Scientist: The target is the glycine cleavage system protein GcvH from Wielerella bovis: MMSQIPENLAYTAEHQWLRTETNGIATIGITDYAQETLGDIIFVELPKIGDFLSAQQHAATVESVKSASDVYCPVAGEVVAINTALLDAPELANSQAYDTGWFFQIRPSADADFAALLTAEQYAKEIDE

The starting antibody Fv, numbered sequentially along its heavy (H:) and light (L:) chains, is: VH: EVKLLESGPGLVQPSQTLSLTCTVSGFSLTENDVSWVRQPPGKGLEWIAAIDYSGKELYNSALKSRLSINRDTSKSQVFLKMNSLQTEDTAIYFCTRLDLVYPNAYWGPGTMVTVSS VL: DIQMTQSPPSLSASLGDKVTITCQASQDIVGFLAWYQQKPGKAPRQLIRYAKVLELGTPSRFSGSGSGRDFSFSISNVASEDIASYYCLQLGNGFTFGAGTKLEIK

Predicted structure:
């Protein structure tokens, strides 16, 4: 089965997705490809509200029964929310990667570089689907 | 292929209610925002309402008391209702998918609404 | 609602001129601003997204800059096909168009 890559999200080569909300907040999670590669996720460590993150800065950690992986911030911003449901039910990152399995939200900074992010088509080529 | 197409009544009388439909294809309403924008003849663009991917409604505050936006995601349709029409509501009404991250905004061709007795 | 103050309301330029249009937001919108071109009888066309990223098909003589509250749009080497109205659109919190700028060639 091919991984799902929603057409309207932005992506990183490190397998994060980003959705811009109508209030200018960006929501971030890991892709379907990433959760498939990791296997059953058992633990997530999230950033702290108020953290200022640079593009590609470590923001979260994901642990599965097979491995651990870093989750990076796609663009520069301040963390304004975290998904506390993942602390109780990390498997949401597997089953609901693009929905309730989101990780954190940022308010992008003025120097956020959205143009550096990949489209769904570019991401599909990146993971060779 | 992303497409948006407006349909509406063309001519309406003052004090009546406008009902417009935007039919979309090539994308999901549960993953995208849709806006309505109008342009009176010879005047500028005015954003009037949106419904976001989660179903949250946004309105231009100057018009909010007369506006209602909703959708039927299974039919890929977005609806705009505007009460108490006046002649200054005469405009071309566009539906559009505005997106900061993806290249190119997508616009319907627009539908003319004339409010006249 | 976020207010957008666009200036000037009209411009008259000679072929080959550089022209600049500005938009000022009432609140910080980071870079969530687009620039639109509209020719008479046509739907608007987005030329620039995220304040400064040219859309595919936008000639390189168009440019955008700014962040926060103050934004600029420039056309270098103005050509006859640039006769149009231009609008900024903020998308940082809700949506607001500027009042528009009509460009004419003298």

Colleague: Every structure and every effect on binding here is computed, and none is measured.

Scientist: The first candidate is H:Tyr102→Val, in CDR-H3. What happens?

Colleague: Computed binding goes up. The tyrosine hydrogen bonds to the backbone of the target's Glu7 and Leu9, and lies against those residues, Asn8 and Thr119. Valine keeps only the Asn8 contact, and H:Asn32 loses its own. However, H:Arg97 gains a salt bridge with Glu7, and H:Leu58 meets the target's Thr22. The smaller side chain may let the antibody settle into a better overall fit. This becomes the template.

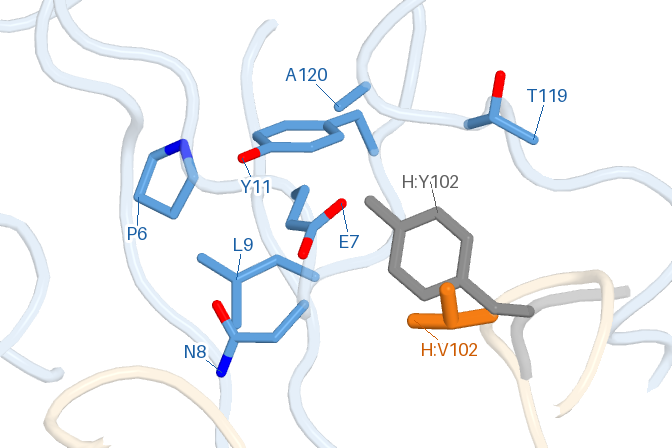
H:Tyr102→Val near the target's Glu7, Asn8, Leu9 and Thr119, with the old side chain gray, the new one orange and target residues blue. Each close-up shows one of several predicted models, with close polar atoms joined by dashes; some don't hold up in repeat predictions, and the text doesn't count them.

Scientist: What about L:Gly31→Met in CDR-L1 with L:Asn93→Asp in CDR-L3?

Colleague: The pair is predicted to improve binding. Glycine makes no lasting contact, whereas methionine reaches the target's Asp113 and Phe114, and its flexible, nonpolar chain suits an aromatic neighbor. L:Asp93 rests against the target's Asn23, which the asparagine only grazes. Nearby, L:Asp28 picks up Ala110, and L:Phe32 trades Gly24 for Thr20. Either change could be responsible, and both enter the template.

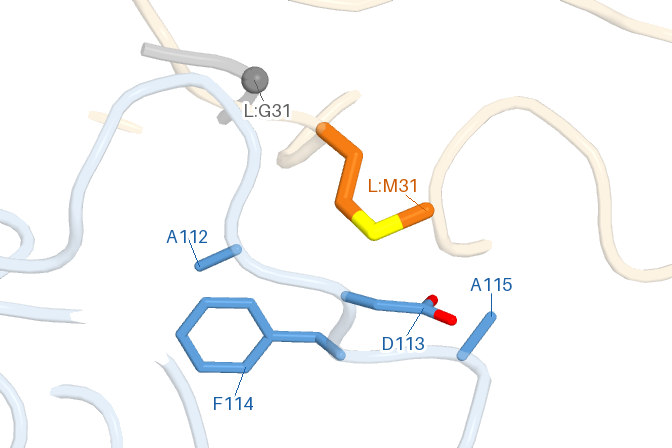
L:Gly31→Met beside the target's Asp113 and Phe114.

Scientist: And H:Asn104→Lys, in CDR-H3?

Colleague: Computed binding stays about level. Neither side chain holds a contact with the target, so the added positive charge apparently has no partner. The template keeps asparagine.

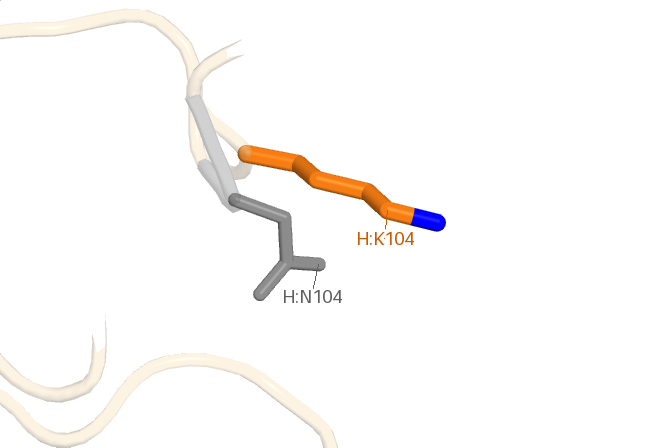
H:Asn104→Lys, with no target residue near enough to be drawn.

Scientist: How does H:Leu58→Thr fare, in CDR-H2?

Colleague: It comes out behind in the prediction. Leucine leans on the target's Thr22, and threonine loses that contact without finding another. The shorter, more polar side chain probably cannot span the gap, so leucine stays.

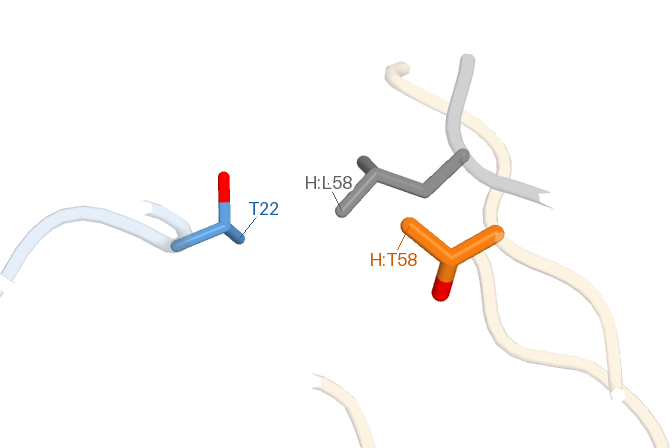
H:Leu58→Thr near the target's Thr22.

Scientist: Suppose we combine L:Phe32→Tyr with L:Val53→Phe, in CDR-L2.

Colleague: The modelled interaction gets much weaker. L:Phe32 sits against the target's Thr20 and Phe114. Tyrosine keeps Phe114 and hydrogen bonds to the Gly24 backbone, but leaves Thr20. At L:53, phenylalanine touches the target's Ala115 just as valine does. Meanwhile CDR-L1 loosens: L:Asp28 loses Ala110, L:Val30 loses Phe114 and L:Met31 loses Asp113. Extra bulk at either position may displace that loop, and the new hydrogen bond does not compensate. Neither change is kept.

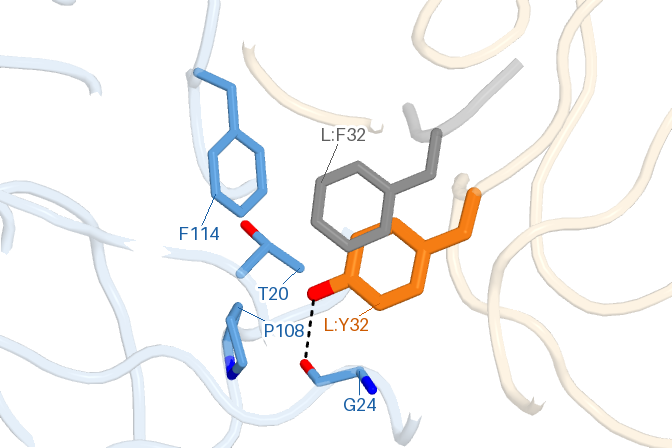
L:Phe32→Tyr among the target's Thr20, Gly24, Pro108 and Phe114.

Scientist: What do H:Asp33→Tyr, L:Tyr50→Arg, L:Val53→Thr and L:Gly92→Ser do together?

Colleague: They are predicted to impair binding severely. No reliable bound arrangement emerges, so I can describe only the template's contacts. H:Asp33 brushes the target's Thr22, L:Tyr50 covers Phe114 and Ala115, L:Val53 also meets Ala115, and L:Gly92 forms a backbone-to-backbone hydrogen bond with Gly24. Arginine and threonine bring charge and polarity to a nonpolar patch, while serine could disturb a backbone shape that glycine allows. These are possibilities only, and the template stands.

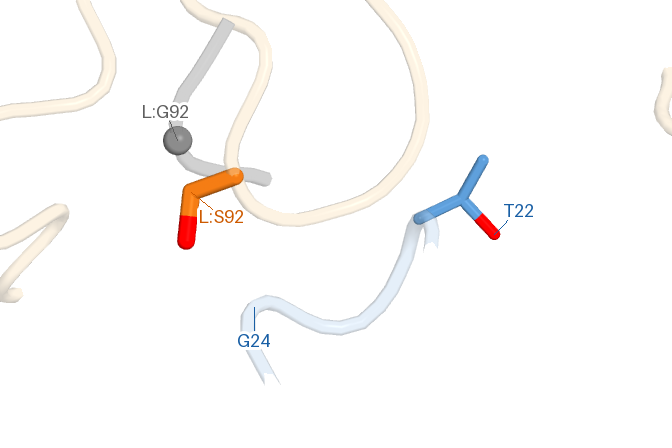
L:Gly92→Ser near the target's Thr22 and Gly24.

Scientist: Take H:Glu31→Asn, H:Asp52→Leu, H:Tyr53→Ser and L:Tyr50→Pro.

Colleague: Computed binding goes down sharply, and the placement on the target is too uncertain to read. In the template, H:Glu31 has a backbone hydrogen bond with the target's Asn8, and H:Asp52 skims Thr22. H:Tyr53 both lies against and hydrogen bonds to Arg19 and Glu21, a reach that serine lacks. Proline removes the L:Tyr50 ring from Phe114 and Ala115 and constrains the backbone. Losing the tyrosines is a plausible cause, though no change is isolated. All are dropped.

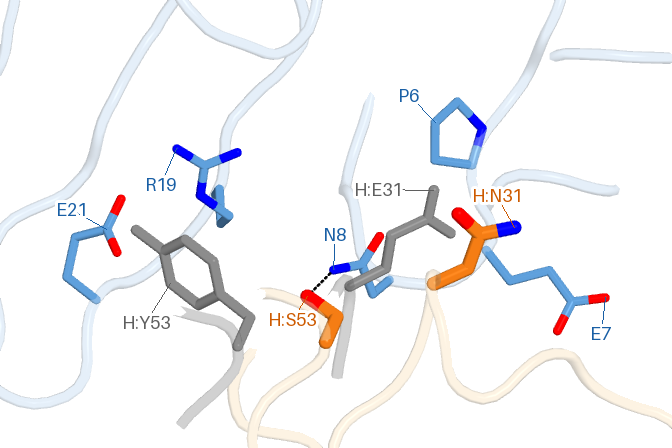
H:Tyr53→Ser and H:Glu31→Asn with the target's Asn8, Arg19 and Glu21.

Scientist: What of H:Tyr106→Lys in CDR-H3, plus L:Arg49→Tyr in the framework?

Colleague: This candidate falls far behind in the prediction. Neither residue at H:106 has a stable target contact, and L:49 merely swaps a glancing touch on the target's Thr119 for one on Ala115. Elsewhere, H:Val101 moves from Ala10 to Phe114, L:Met31 gains Ala110 and L:Phe32 gains Gly24, while L:Asp28 and L:Val30 lose Ala110 and Phe114. The direct contacts don't explain so large a drop; the original residues may support the loops. Both stay.

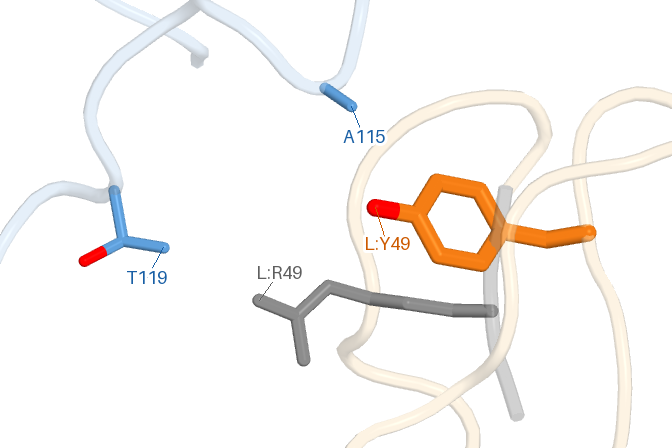
L:Arg49→Tyr near the target's Ala115 and Thr119.

Scientist: And L:Met31→Phe alone?

Colleague: It is predicted to diminish binding greatly. The ring meets the target's Asp111 and Ala112, giving up methionine's contacts with Asp113 and Phe114. Its neighbors suffer too, with L:Asp28 leaving Ala110, L:Val30 leaving Phe114 and L:Phe32 leaving Thr20. I infer that a rigid ring cannot fit where the slender methionine does, so being hydrophobic is not enough. Methionine remains.

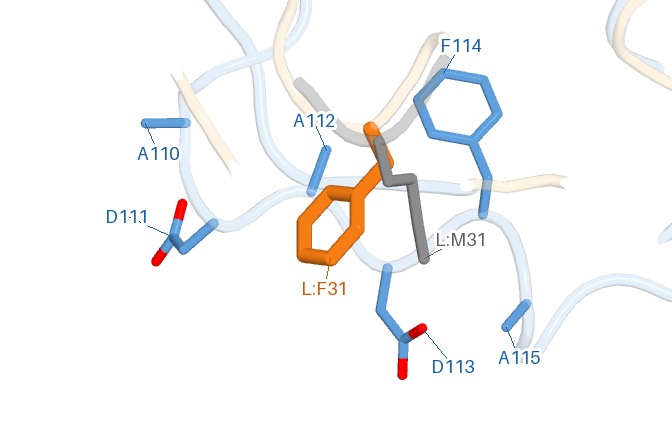
L:Met31→Phe along the target's Ala110 to Ala115.

Scientist: How about H:Leu58→Gln with L:Phe32→Asn?

Colleague: The modelled interaction weakens a great deal. Glutamine hydrogen bonds to the target's Thr22, where leucine simply rests. Asparagine, though, abandons Thr20 and Phe114 and scarcely reaches Gly24. The antibody shifts, bringing H:Val101 to Phe114, L:Met31 to Ala110 and L:Tyr50 to the Ser109 backbone, while the usual CDR-L1 contacts of L:Asp28, L:Val30 and L:Met31 disappear. A small polar residue probably covers Phe114 poorly, but glutamine may share the blame. The template is unchanged.

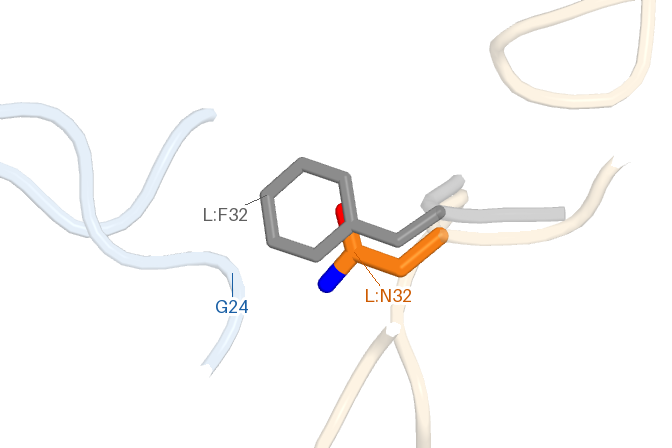
L:Phe32→Asn near the target's Gly24, with the old binder laid onto the new pose.

Scientist: Consider H:Pro103→Glu, H:Ala105→Thr, L:Phe32→Leu and L:Glu55→Leu.

Colleague: Together they are predicted to boost binding substantially. L:Leu32 keeps the target's Thr20 and Phe114 with a smaller nonpolar side chain. H:Glu103 only grazes Thr119, as proline does, along with Glu121. H:105 and L:55 make no persistent contact before or after. The gains appear elsewhere: H:Asn32 hydrogen bonds to the target's Asn8, H:Tyr106 hydrogen bonds to Glu7, and H:Val101 reaches Thr119, although L:Asp28 loses Ala110. Replacing proline might relax CDR-H3, or leucine might ease the fit, but the credit belongs to the set. It becomes the template.

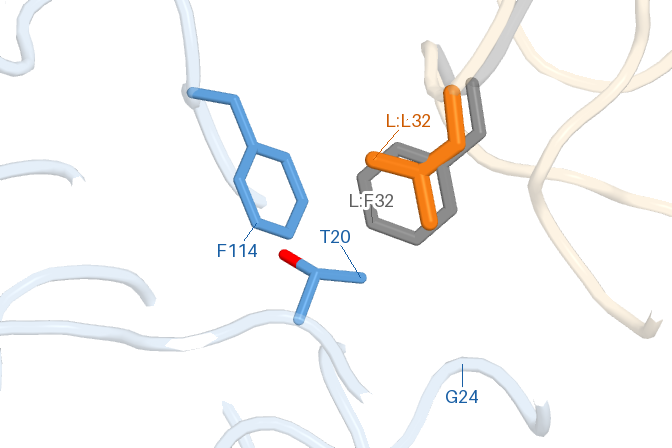
L:Phe32→Leu with the target's Thr20, Gly24 and Phe114.

Scientist: What does H:Glu103→Gln do?

Colleague: The prediction shows little difference. Glutamine sits more fully against the target's Thr119, while H:Val101 loses that residue, H:Leu100 loses Thr20 and H:Asn32 loses its hydrogen bond to Asn8. The negative charge seems dispensable, and that hydrogen bond is unlikely to explain the previous gain alone. Glutamate stays.

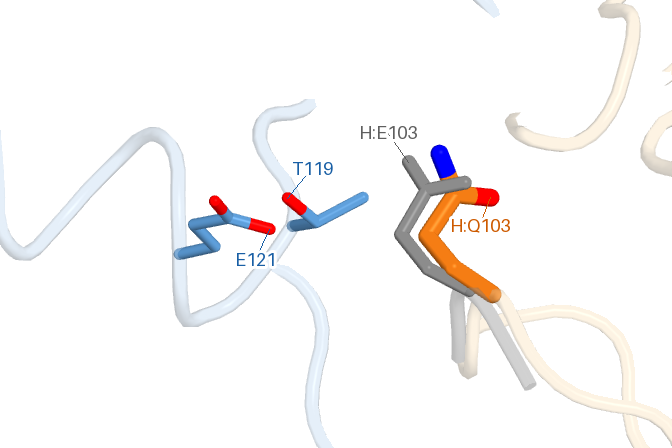
H:Glu103→Gln near the target's Thr119 and Glu121.

Scientist: Now H:Asp99→Leu, with the reversals H:Val102→Tyr, L:Leu32→Phe and L:Asp93→Asn?

Colleague: Computed binding goes down steeply. H:Leu99 rests on the target's Asn8, which aspartate hardly reaches. H:Tyr102 keeps Glu7 but loses valine's contact with Asn8, without recovering its original hydrogen bonds. The light-chain changes leave their contacts much the same. Elsewhere H:Asn32 loses its bond to Asn8, H:Tyr53 stops lying against Glu21, and H:Leu100 leaves Thr20. Tyrosine at H:102 is a suspect, given the first candidate, but the others may contribute. None is adopted.

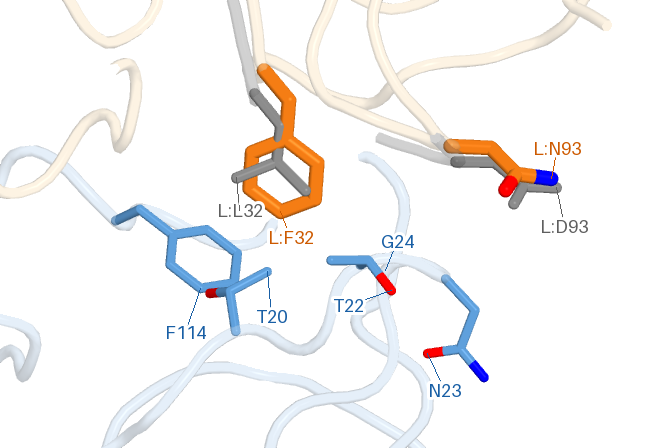
L:Leu32→Phe and L:Asp93→Asn with the target's Thr20, Thr22, Asn23 and Phe114.

Scientist: And H:Val102→Tyr, H:Glu103→Gln, L:Met31→Leu and L:Asp93→Asn?

Colleague: That combination comes out well behind in the prediction. Tyrosine again holds the target's Glu7 without Asn8, and L:Leu31 keeps Asp113 but misses Phe114. H:Gln103 skims Thr119 and Gln122, and L:Asn93 meets Asn23. H:Asn32, H:Leu100 and H:Val101 lose Asn8, Thr20 and Ala10, respectively. Since glutamine alone is neutral, suspicion falls on the bulky tyrosine, the shorter leucine and possibly the asparagine. The template holds.

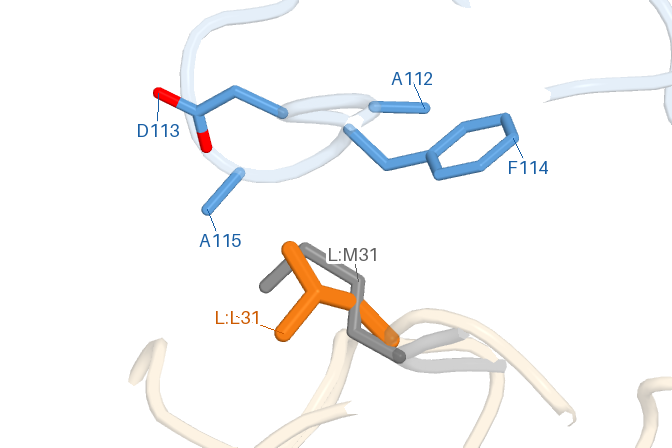
L:Met31→Leu beside the target's Asp113 and Phe114.

Scientist: Which design is best overall, and what does this target want?

Colleague: The best carries H:Val102, H:Glu103, H:Thr105, L:Met31, L:Leu32, L:Leu55 and L:Asp93. It is predicted to bind far better than the start, with a confidently modelled interface: VH: EVKLLESGPGLVQPSQTLSLTCTVSGFSLTENDVSWVRQPPGKGLEWIAAIDYSGKELYNSALKSRLSINRDTSKSQVFLKMNSLQTEDTAIYFCTRLDLVVENTYWGPGTMVTVSS VL: DIQMTQSPPSLSASLGDKVTITCQASQDIVMLLAWYQQKPGKAPRQLIRYAKVLLLGTPSRFSGSGSGRDFSFSISNVASEDIASYYCLQLGDGFTFGAGTKLEIK

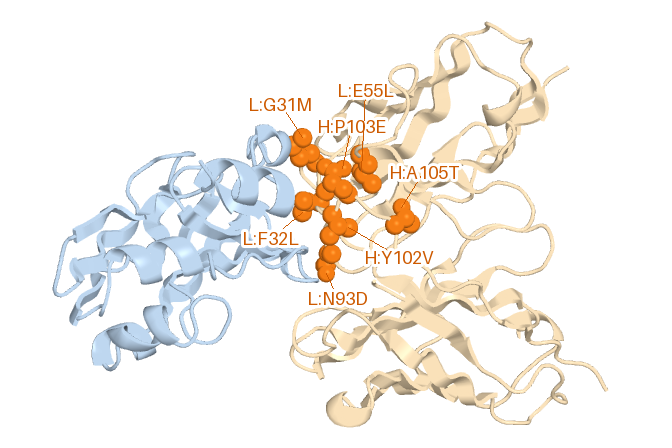
The final complex, with the target pale blue, the binder pale orange and side chains that differ from the start as orange spheres.

Colleague: The predictions favor nonpolar cover around the target's Phe114 and Ala115, from L:Val30, a flexible L:Met31, L:Leu32, L:Tyr50 and L:Val53. At the target's Glu7 and Asn8, they favor compact valines at H:101 and H:102, surrounded by polar partners: H:Arg97 and H:Tyr106 for Glu7, and H:Glu31 and H:Asn32 for Asn8. Along Arg19 to Gly24, the best design uses H:Tyr53 to hydrogen bond with the charged residues, H:Leu100 against Thr20, H:Leu58 and L:Phe95 against Thr22, and the backbones of L:Gly92 and L:Gly94.

They disfavor phenylalanine at L:31, tyrosine at H:102 and shortening H:Leu58 to threonine. With less certainty, because those changes come in groups, they also argue against polar side chains at L:32 and against removing the rings of H:Tyr53 and L:Tyr50. A new hydrogen bond is not worth pursuing if the packing around Phe114 is lost with it.